A tryptophan on a beta strand, two places along from a tyrosine, is the landmark of this site on the bacterial divalent-cation tolerance protein CutA. Nearby lie a loop carrying another tyrosine and a pair of helices. The binder is an 84-residue miniprotein.

Target: MSNVTARTAIIVYMTASSDAEAKHIADALITEQLAACCNICPGIRSIYMWEGKLCDEKEVLLLIKSFEDCFDALAKKIKSLHSYKVPEIIAVPLTKGDEAYLRWMEEVVPSKP

Starting binder: GEVNVELLLEFMEFLKKNPQPLRSSGEAREKYKKLLKEFDEKYGLDRDDVYEIYRAFIIEKKSPKEVKELFEKLVEEAKAKQNQ

The predicted pose of the binder on its target:
């Protein structure tokens, strides 16, 4: 499997505390070619348990289009910029995508070793 | 300068000890939220404004003087919004 040439495209889900934080992180990921595109979705509401307390927070969701081979570098960059000690950074693989769009993604996001 | 910076200085001291205050210890998270509320109540600065101060100080590592100048600019911008 180490000789597979096809890259696996992924969508990384990330949440941020504000629009400004989301934009700052998105700009960095795009500029450093760690992602092809970031969709910024304001106005989400997150319900979760943290340290035994029920939390209800307003957050901003990022949908980050990238590749599996970039995930570690992408996550490291996010952590260096994020105001969260434990940021949400999770990914799902794309099972299908328009060929032209995926080709463009490969052009703008170089492989990471 | 002329703008009272006592809250800003408190925030910067807090951030030195808690550079990633959210999704962190409950104590740090609650203090950060209280400071957010104070910035809003005293100056009309919202979460995006406070993040810009955080970014300047923690991420970009700008000097206290530069952070103070940013804060004063944000306060003036917030005052302009209130008059509309």
């Amino acid at each position: 499997m180490s000789n597979v040439t096809a890259r696996t495209a992924i969508i990384v889900y990330m949440t941020a505390s504000s629009d400004a934080e989301a934009k700052h992180i998105a700009d960095a990921l795009i500029t450093e070619q760690l992602a092809a595109c970031c969709n910024i979705c304001p106005g989400i509401r997150s319900i979760y348990m943290w340290e035994g307390k029920l939390c209800d927070e307003k957050e901003v969701l990022l949908l980050i289009k990238s590749f599996e081979d970039c995930f570690d570098a992408l996550a490291k960059k996010i952590k260096s910029l994020h105001s969260y000690k434990v940021p949400e950074i999770i990914a799902v693989p794309l099972t299908k995508g328009d060929e032209a769009y995926l080709r463009w993604m490969e052009e703008v996001v170089p492989s990471k070793p | 300068g002329e703008v009272n910076v006592e809250l800003l200085l408190e925030f910067m001291e807090f951030l030195k000890k808690n550079p990633q205050p959210l999704r962190s210890s409950g104590e740090a998270r609650e203090k950060y939220k209280k400071l957010l509320k104070e910035f809003d109540e005293k100056y009309g600065l919202d979460r995006d404004d406070v993040y810009e101060i955080y970014r300047a100080f923690i991420i970009e590592k700008k000097s206290p003087k530069e952070v103070k100048e940013l804060f004063e600019k944000l306060v003036e911008e917030a005052k302009a919004k209130q008059n509309q």

All structures and outcomes here come from computer prediction, with nothing measured. Each round mutates the binder baseline, the best design so far.

At the start, a binder loop runs along target residues His82 to Val86. The binder's second helix meets the strands around target Trp50, and its third reaches target Ala20, His24 and Leu81.

## Round 1

Q20R, S25N and D48E, placed in the baseline, shift predicted binding unfavorably. Binder Gln20 and Asp48 normally hydrogen-bond to the target backbone, at His82 and at Asp19 and Ala20 respectively. Longer side chains may fit poorly, but the variant has no reliable pose to inspect.

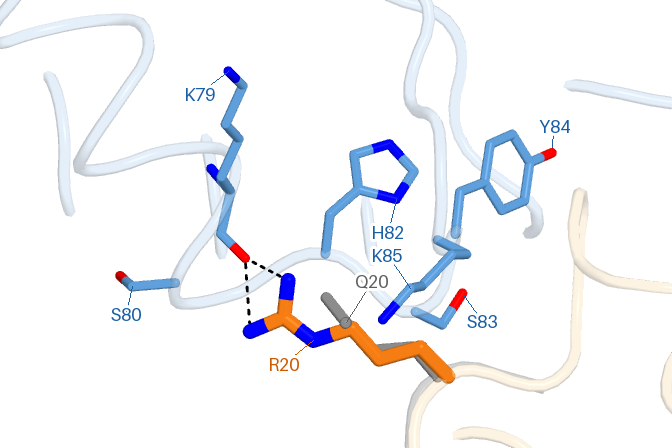
Q20R near target His82 to Lys85, with the old side chain gray, the new one orange and target residues blue. In every panel, a dashed line is a polar contact in that particular model; the description keeps to bonds found in a majority of the models.

## Round 2

P21M, R23K and D48T versus the baseline: weaker in prediction. Binder Arg23 packs against target Tyr48 and Tyr84 and forms a salt bridge with Glu59. Lysine keeps the charge without the flat guanidinium group, though the uncertain pose leaves the cause open.

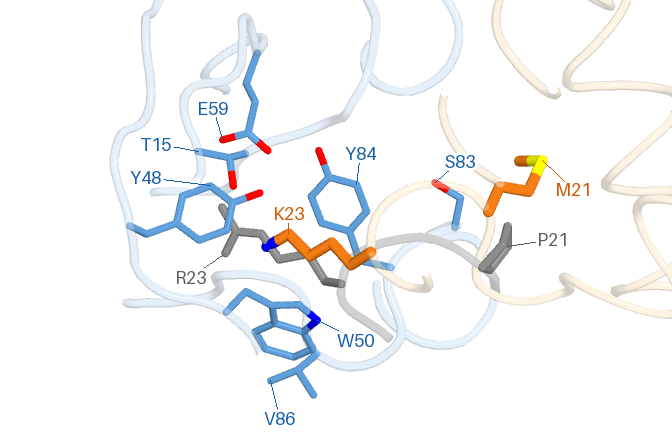
R23K and P21M near target Tyr48, Glu59 and Tyr84.

## Round 3

Together, G26I, R29H and K33Y greatly boost predicted affinity. Binder Ile26 keeps glycine's backbone hydrogen bond to target Glu51 and adds packing against Trp50, Glu51 and Lys53. Where binder Arg29 only grazed the surface, histidine hydrogen-bonds to target Tyr48 and Glu57. Binder Tyr33 trades a salt bridge with target Glu57 for packing.

A closer fit against the strands plausibly explains the gain. All three mutations enter the baseline.

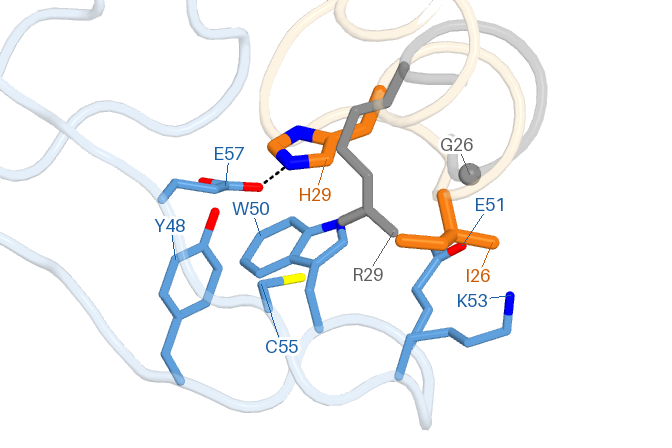
G26I and R29H beside target Tyr48, Trp50, Glu51 and Glu57.

## Round 4

The set P21V, L22K, S25G and Y33K is predicted to underperform the baseline badly. It replaces binder Leu22 and Tyr33, which rest on target Tyr84 and Glu57 respectively. No convincing complex emerges to show which change matters.

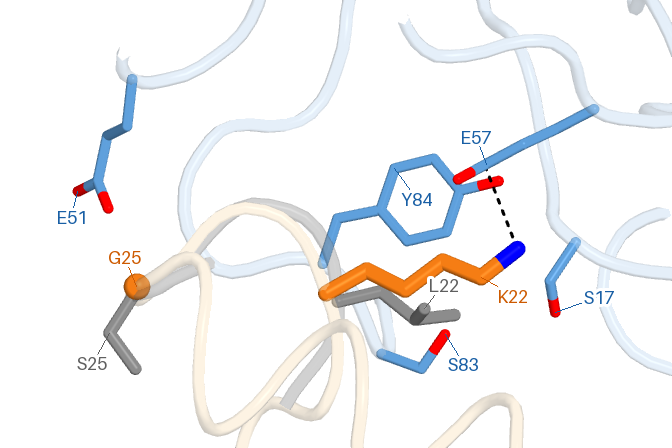
L22K and S25G near target Glu51, Ser83 and Tyr84.

## Round 5

For the Q20S, I26L, E30R and Y51I variant, predicted affinity falls sharply, and the pose is unresolved. Serine may be too short for binder Gln20's bonds to the target backbone. E30R turns a salt-bridge partner of target Lys53 into a like charge, and Y51I removes a ring lying against target Ala20, Glu21 and His24.

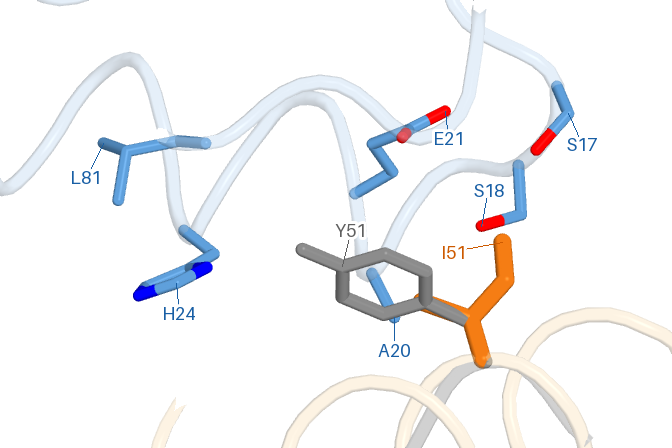
Y51I, overlaid on the earlier pose, near target Ala20, Glu21 and His24.

## Round 6

Adding S25A, I26V and Y33D shifts modelled binding strongly for the worse. Binder Val26, one carbon smaller than isoleucine, still touches target Glu51 but loses Trp50 and Lys53. Binder Asp33 puts a negative charge beside target Glu57. Lost packing and repulsion probably both contribute.

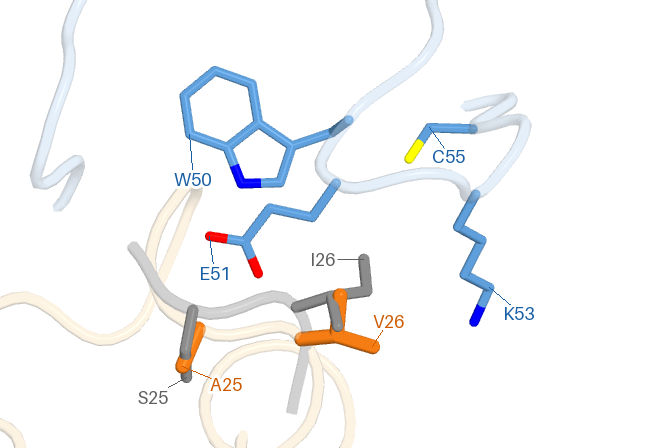
I26V and S25A beside target Trp50, Glu51 and Lys53.

## Round 7

E27Q, H29N and D48W against the baseline: predicted to be far weaker. Neutralizing binder Glu27 should ease repulsion from target Glu51. However, asparagine may miss binder His29's hydrogen bonds, and tryptophan is bulky for a spot against the target backbone. No dependable pose tests these ideas.

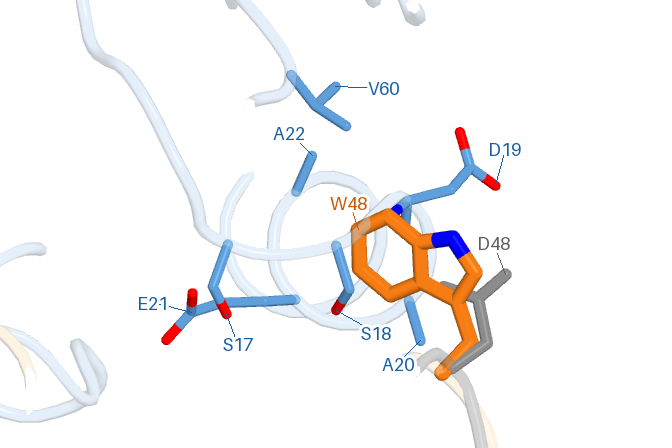
D48W, overlaid on the earlier pose, near target Asp19 and Ala20.

## Round 8

The I26N, H29N, R47S and I59H mutations severely compromise predicted affinity. Two hydrophobic binder contacts turn polar, including Ile59 on target Leu81. Serine probably cannot match binder Arg47's reach to the backbone of target Ser17 and Lys58. The model cannot settle on a placement.

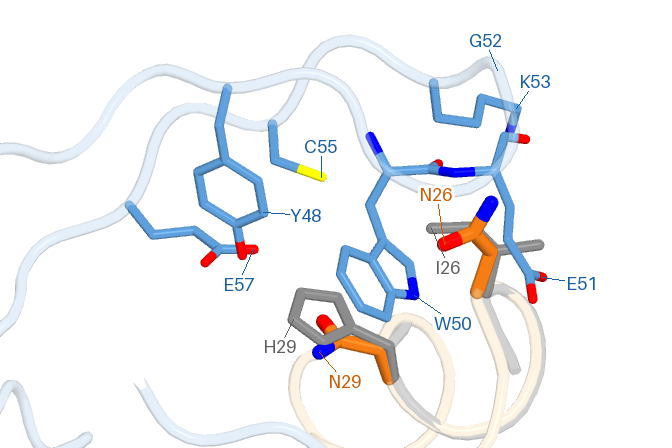
I26N and H29N, overlaid on the earlier pose, near target Tyr48, Trp50 and Glu57.

## Round 9

The combination N18H, S25G and R47E trails the baseline by a wide predicted margin. Binder positions 18 and 25 make little contact before or after. Binder Glu47 gains a salt bridge with target Lys58 but loses arginine's backbone hydrogen bonds to Ser17 and Lys58. This spot seems to prefer a donor for its carbonyl oxygens.

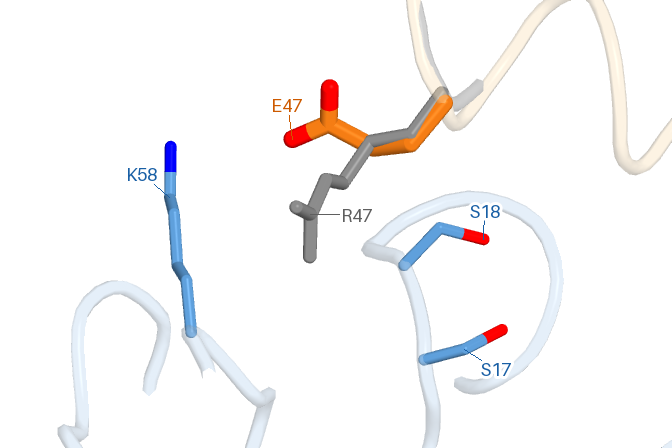
R47E beside target Ser17, Ser18 and Lys58.

## Round 10

With L22A, D48P and Y51F, expected affinity drops steeply. The mutations trim binder Leu22 beside target Tyr84 and remove the hydroxyl from binder Tyr51 beside target His24. Proline cannot reproduce binder Asp48's hydrogen bonding and may disturb its helix. Without a trustworthy pose, these effects cannot be separated.

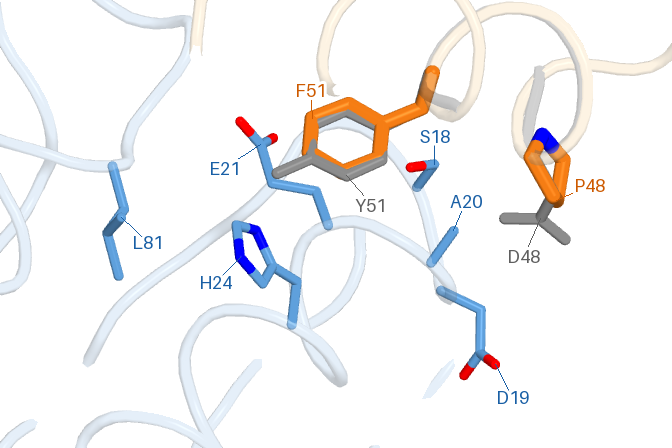
Y51F and D48P, overlaid on the earlier pose, near target Asp19, Ala20 and His24.

## Round 11

Introducing I26L, D48I and R55P moves predicted binding far in the unfavorable direction, again without a clear pose. Isoleucine offers no polar group to the target backbone at Asp19 and Ala20. Proline removes binder Arg55's hydrogen bond to target His24 and may kink the third helix.

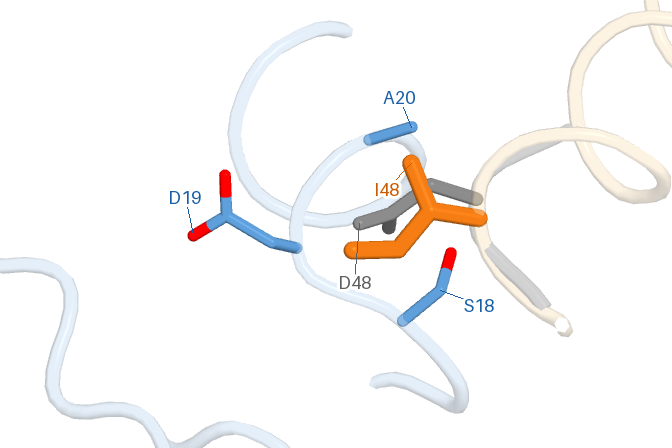
D48I, overlaid on the earlier pose, near target Ser18, Asp19 and Ala20.

## Round 12

L22G, R47K, Y51F and R55W versus the baseline: stronger in prediction. Binder Trp55 gives up a hydrogen bond to target His24 but packs on both His24 and Leu81. Binder Phe51 keeps tyrosine's packing and loses its bond to target His24, which binder Glu52 now hydrogen-bonds instead.

Binder Lys47 preserves the bonds to the target backbone, and binder Gly22 still pairs with target Ser83 and Lys85, though it no longer packs on Tyr84. Broader hydrophobic coverage may explain the gain. All four carry forward, including Y51F, which was part of a losing set in round 10.

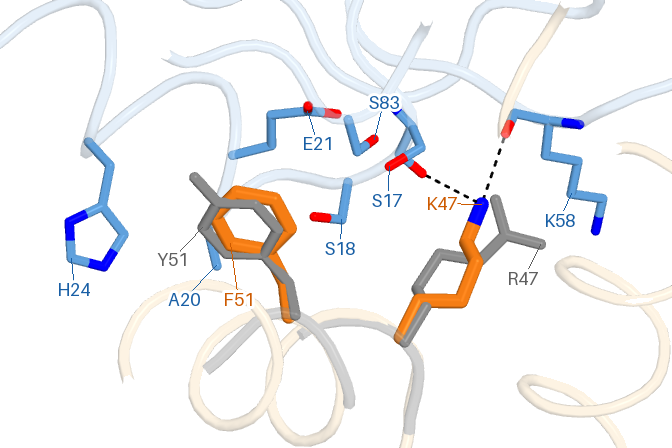
Y51F and R47K near target Ser17, Ala20, His24 and Lys58.

## Round 13

The S24A, D48N and Y54W mutations raise predicted affinity. Binder Trp54 extends tyrosine's contact with target Ser83 to Leu81 and His82. Binder Asn48 retains the backbone hydrogen bonds without a negative charge beside target Asp19. Either could help, while binder Ala24 keeps serine's contacts with target Trp50 and Lys85. The baseline takes all three.

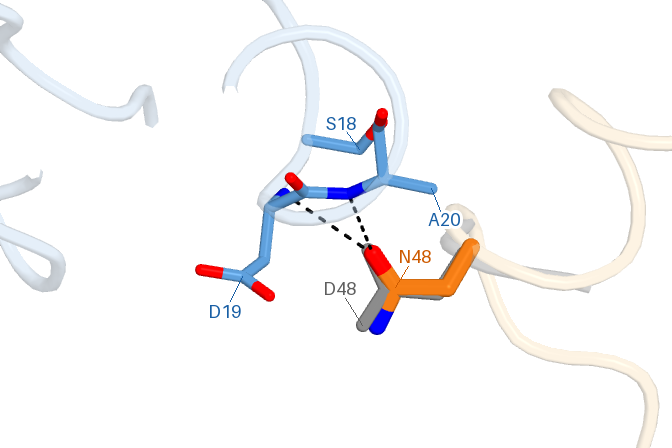
D48N beside target Ser18, Asp19 and Ala20.

## Round 14

The set Q20M, I26F, Y33K and K47R is predicted to fall well short of the baseline. Binder Met20 loses glutamine's hydrogen bonds to the target backbone, and binder Phe26 loses contact with target Trp50. Binder Lys33 swaps a hydrogen bond to target Tyr84 for a salt bridge with Glu57. Binder Arg47, well anchored in earlier designs, now only skims the target, so context evidently matters.

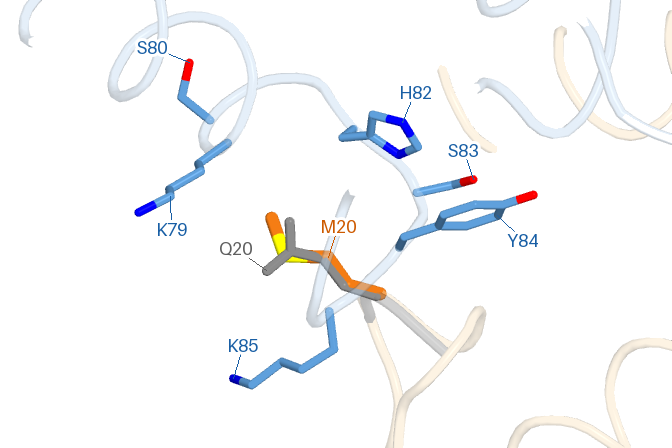
Q20M near target Lys79, His82 and Lys85.

## Round 15

For the R23Y, A24K and I59L variant, modelled affinity falls a long way. Binder Tyr23 keeps arginine's aromatic neighbors but loses target Val86 and the Glu59 salt bridge, a likely cost. Binder Lys24 loses the backbone bond to target Trp50, while binder Leu59 still packs on target Leu81.

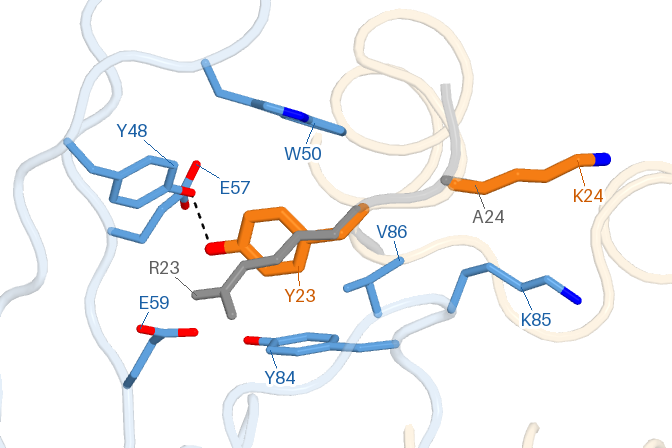
R23Y and A24K near target Tyr48, Trp50, Glu59 and Lys85.

## Round 16

I26N, N48D and I59K, placed in the baseline, shift predicted binding very unfavorably. Binder Asn26 and Lys59 add hydrogen bonds to the target backbone at Glu51 and Ser80 respectively. Yet packing on target Trp50 disappears, and binder Asp48 restores a like charge beside target Asp19. The extra bonds apparently cannot compensate.

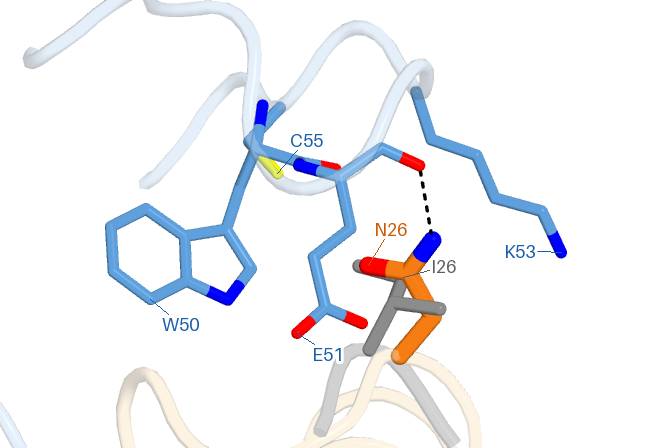
I26N beside target Trp50, Glu51 and Lys53.

## Round 17

Q20Y, G22Q and E52R against the baseline: expected to be much weaker. Binder Tyr20 packs on target Ser83 and Lys85 but forfeits glutamine's hydrogen bonds. Binder Gln22 gains packing on target Tyr84 and loses its backbone pairing with Ser83, while binder Arg52 lets go of target His24. The lost polar anchors may outweigh the new packing.

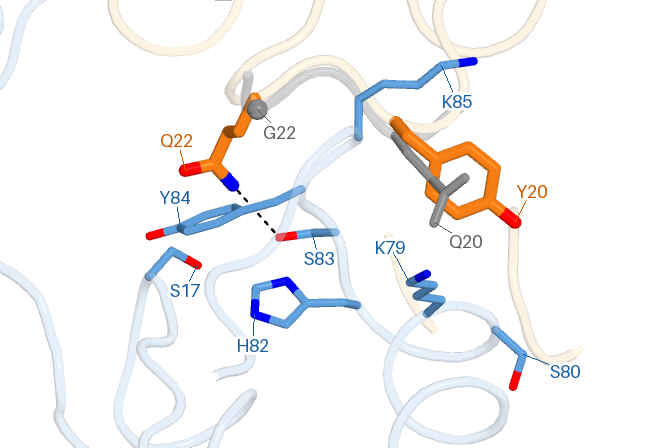
Q20Y and G22Q near target Lys79 and His82 to Lys85.

## Round 18

The R23V, K47N and W55S mutations heavily compromise predicted affinity. All three shorten binder side chains, probably putting target Glu59, Ser17 and Leu81 respectively out of reach. No credible pose is available to confirm this.

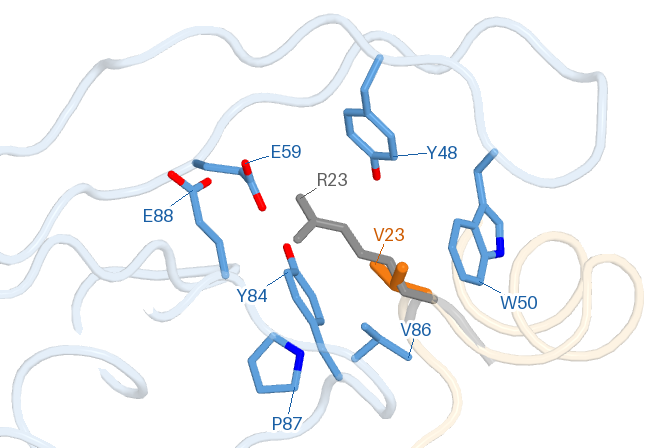
R23V near target Tyr48, Trp50, Glu59 and Tyr84.

## What the predictions favor

The best design combines rounds 3, 12 and 13. It has a confidently modelled interface and is predicted to bind far better than the start.

Final binder: GEVNVELLLEFMEFLKKNPQPGRASIEAHEKYYKLLKEFDEKYGLDKNDVFEIWWAFIIEKKSPKEVKELFEKLVEEAKAKQNQ

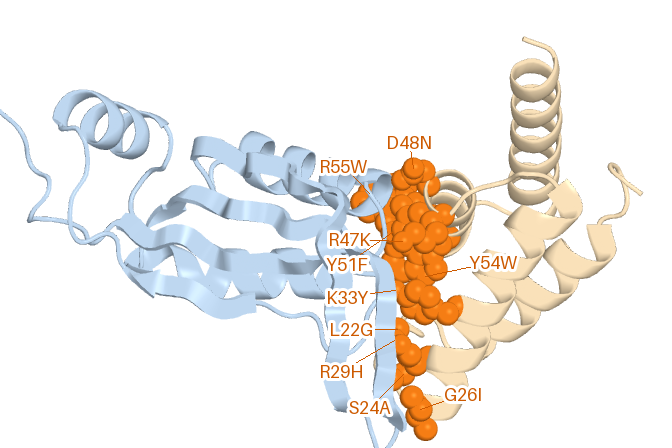
The final complex, with the target pale blue, the binder pale orange and side chains changed from the start as orange spheres.

Every mutation was tested in company, so individual preferences are inferences. In the binder loop, the predictions favor Gln20 for bonding to the target backbone, and Arg23 for lying among the target's aromatic rings while pairing with Glu59. Positions 22 and 24 bond through their backbones and can be small.

Against the target's strands, the binder does best with Ile26 on Trp50, His29 bridging Tyr48 and Glu57, and Tyr33 reaching Glu57 and Tyr84.

On the binder's third helix, the predictions favor a long, positive donor at 47, a compact amide at 48, and Glu52 to hydrogen-bond target His24. Binder Phe51, Trp54, Trp55 and Ile59 cover the patch around target His24 and Leu81.

They argue against acidic side chains near target Asp19 or Glu57, prolines in the third helix, and trading packing on target Trp50 or bonds to the target backbone for a new polar contact.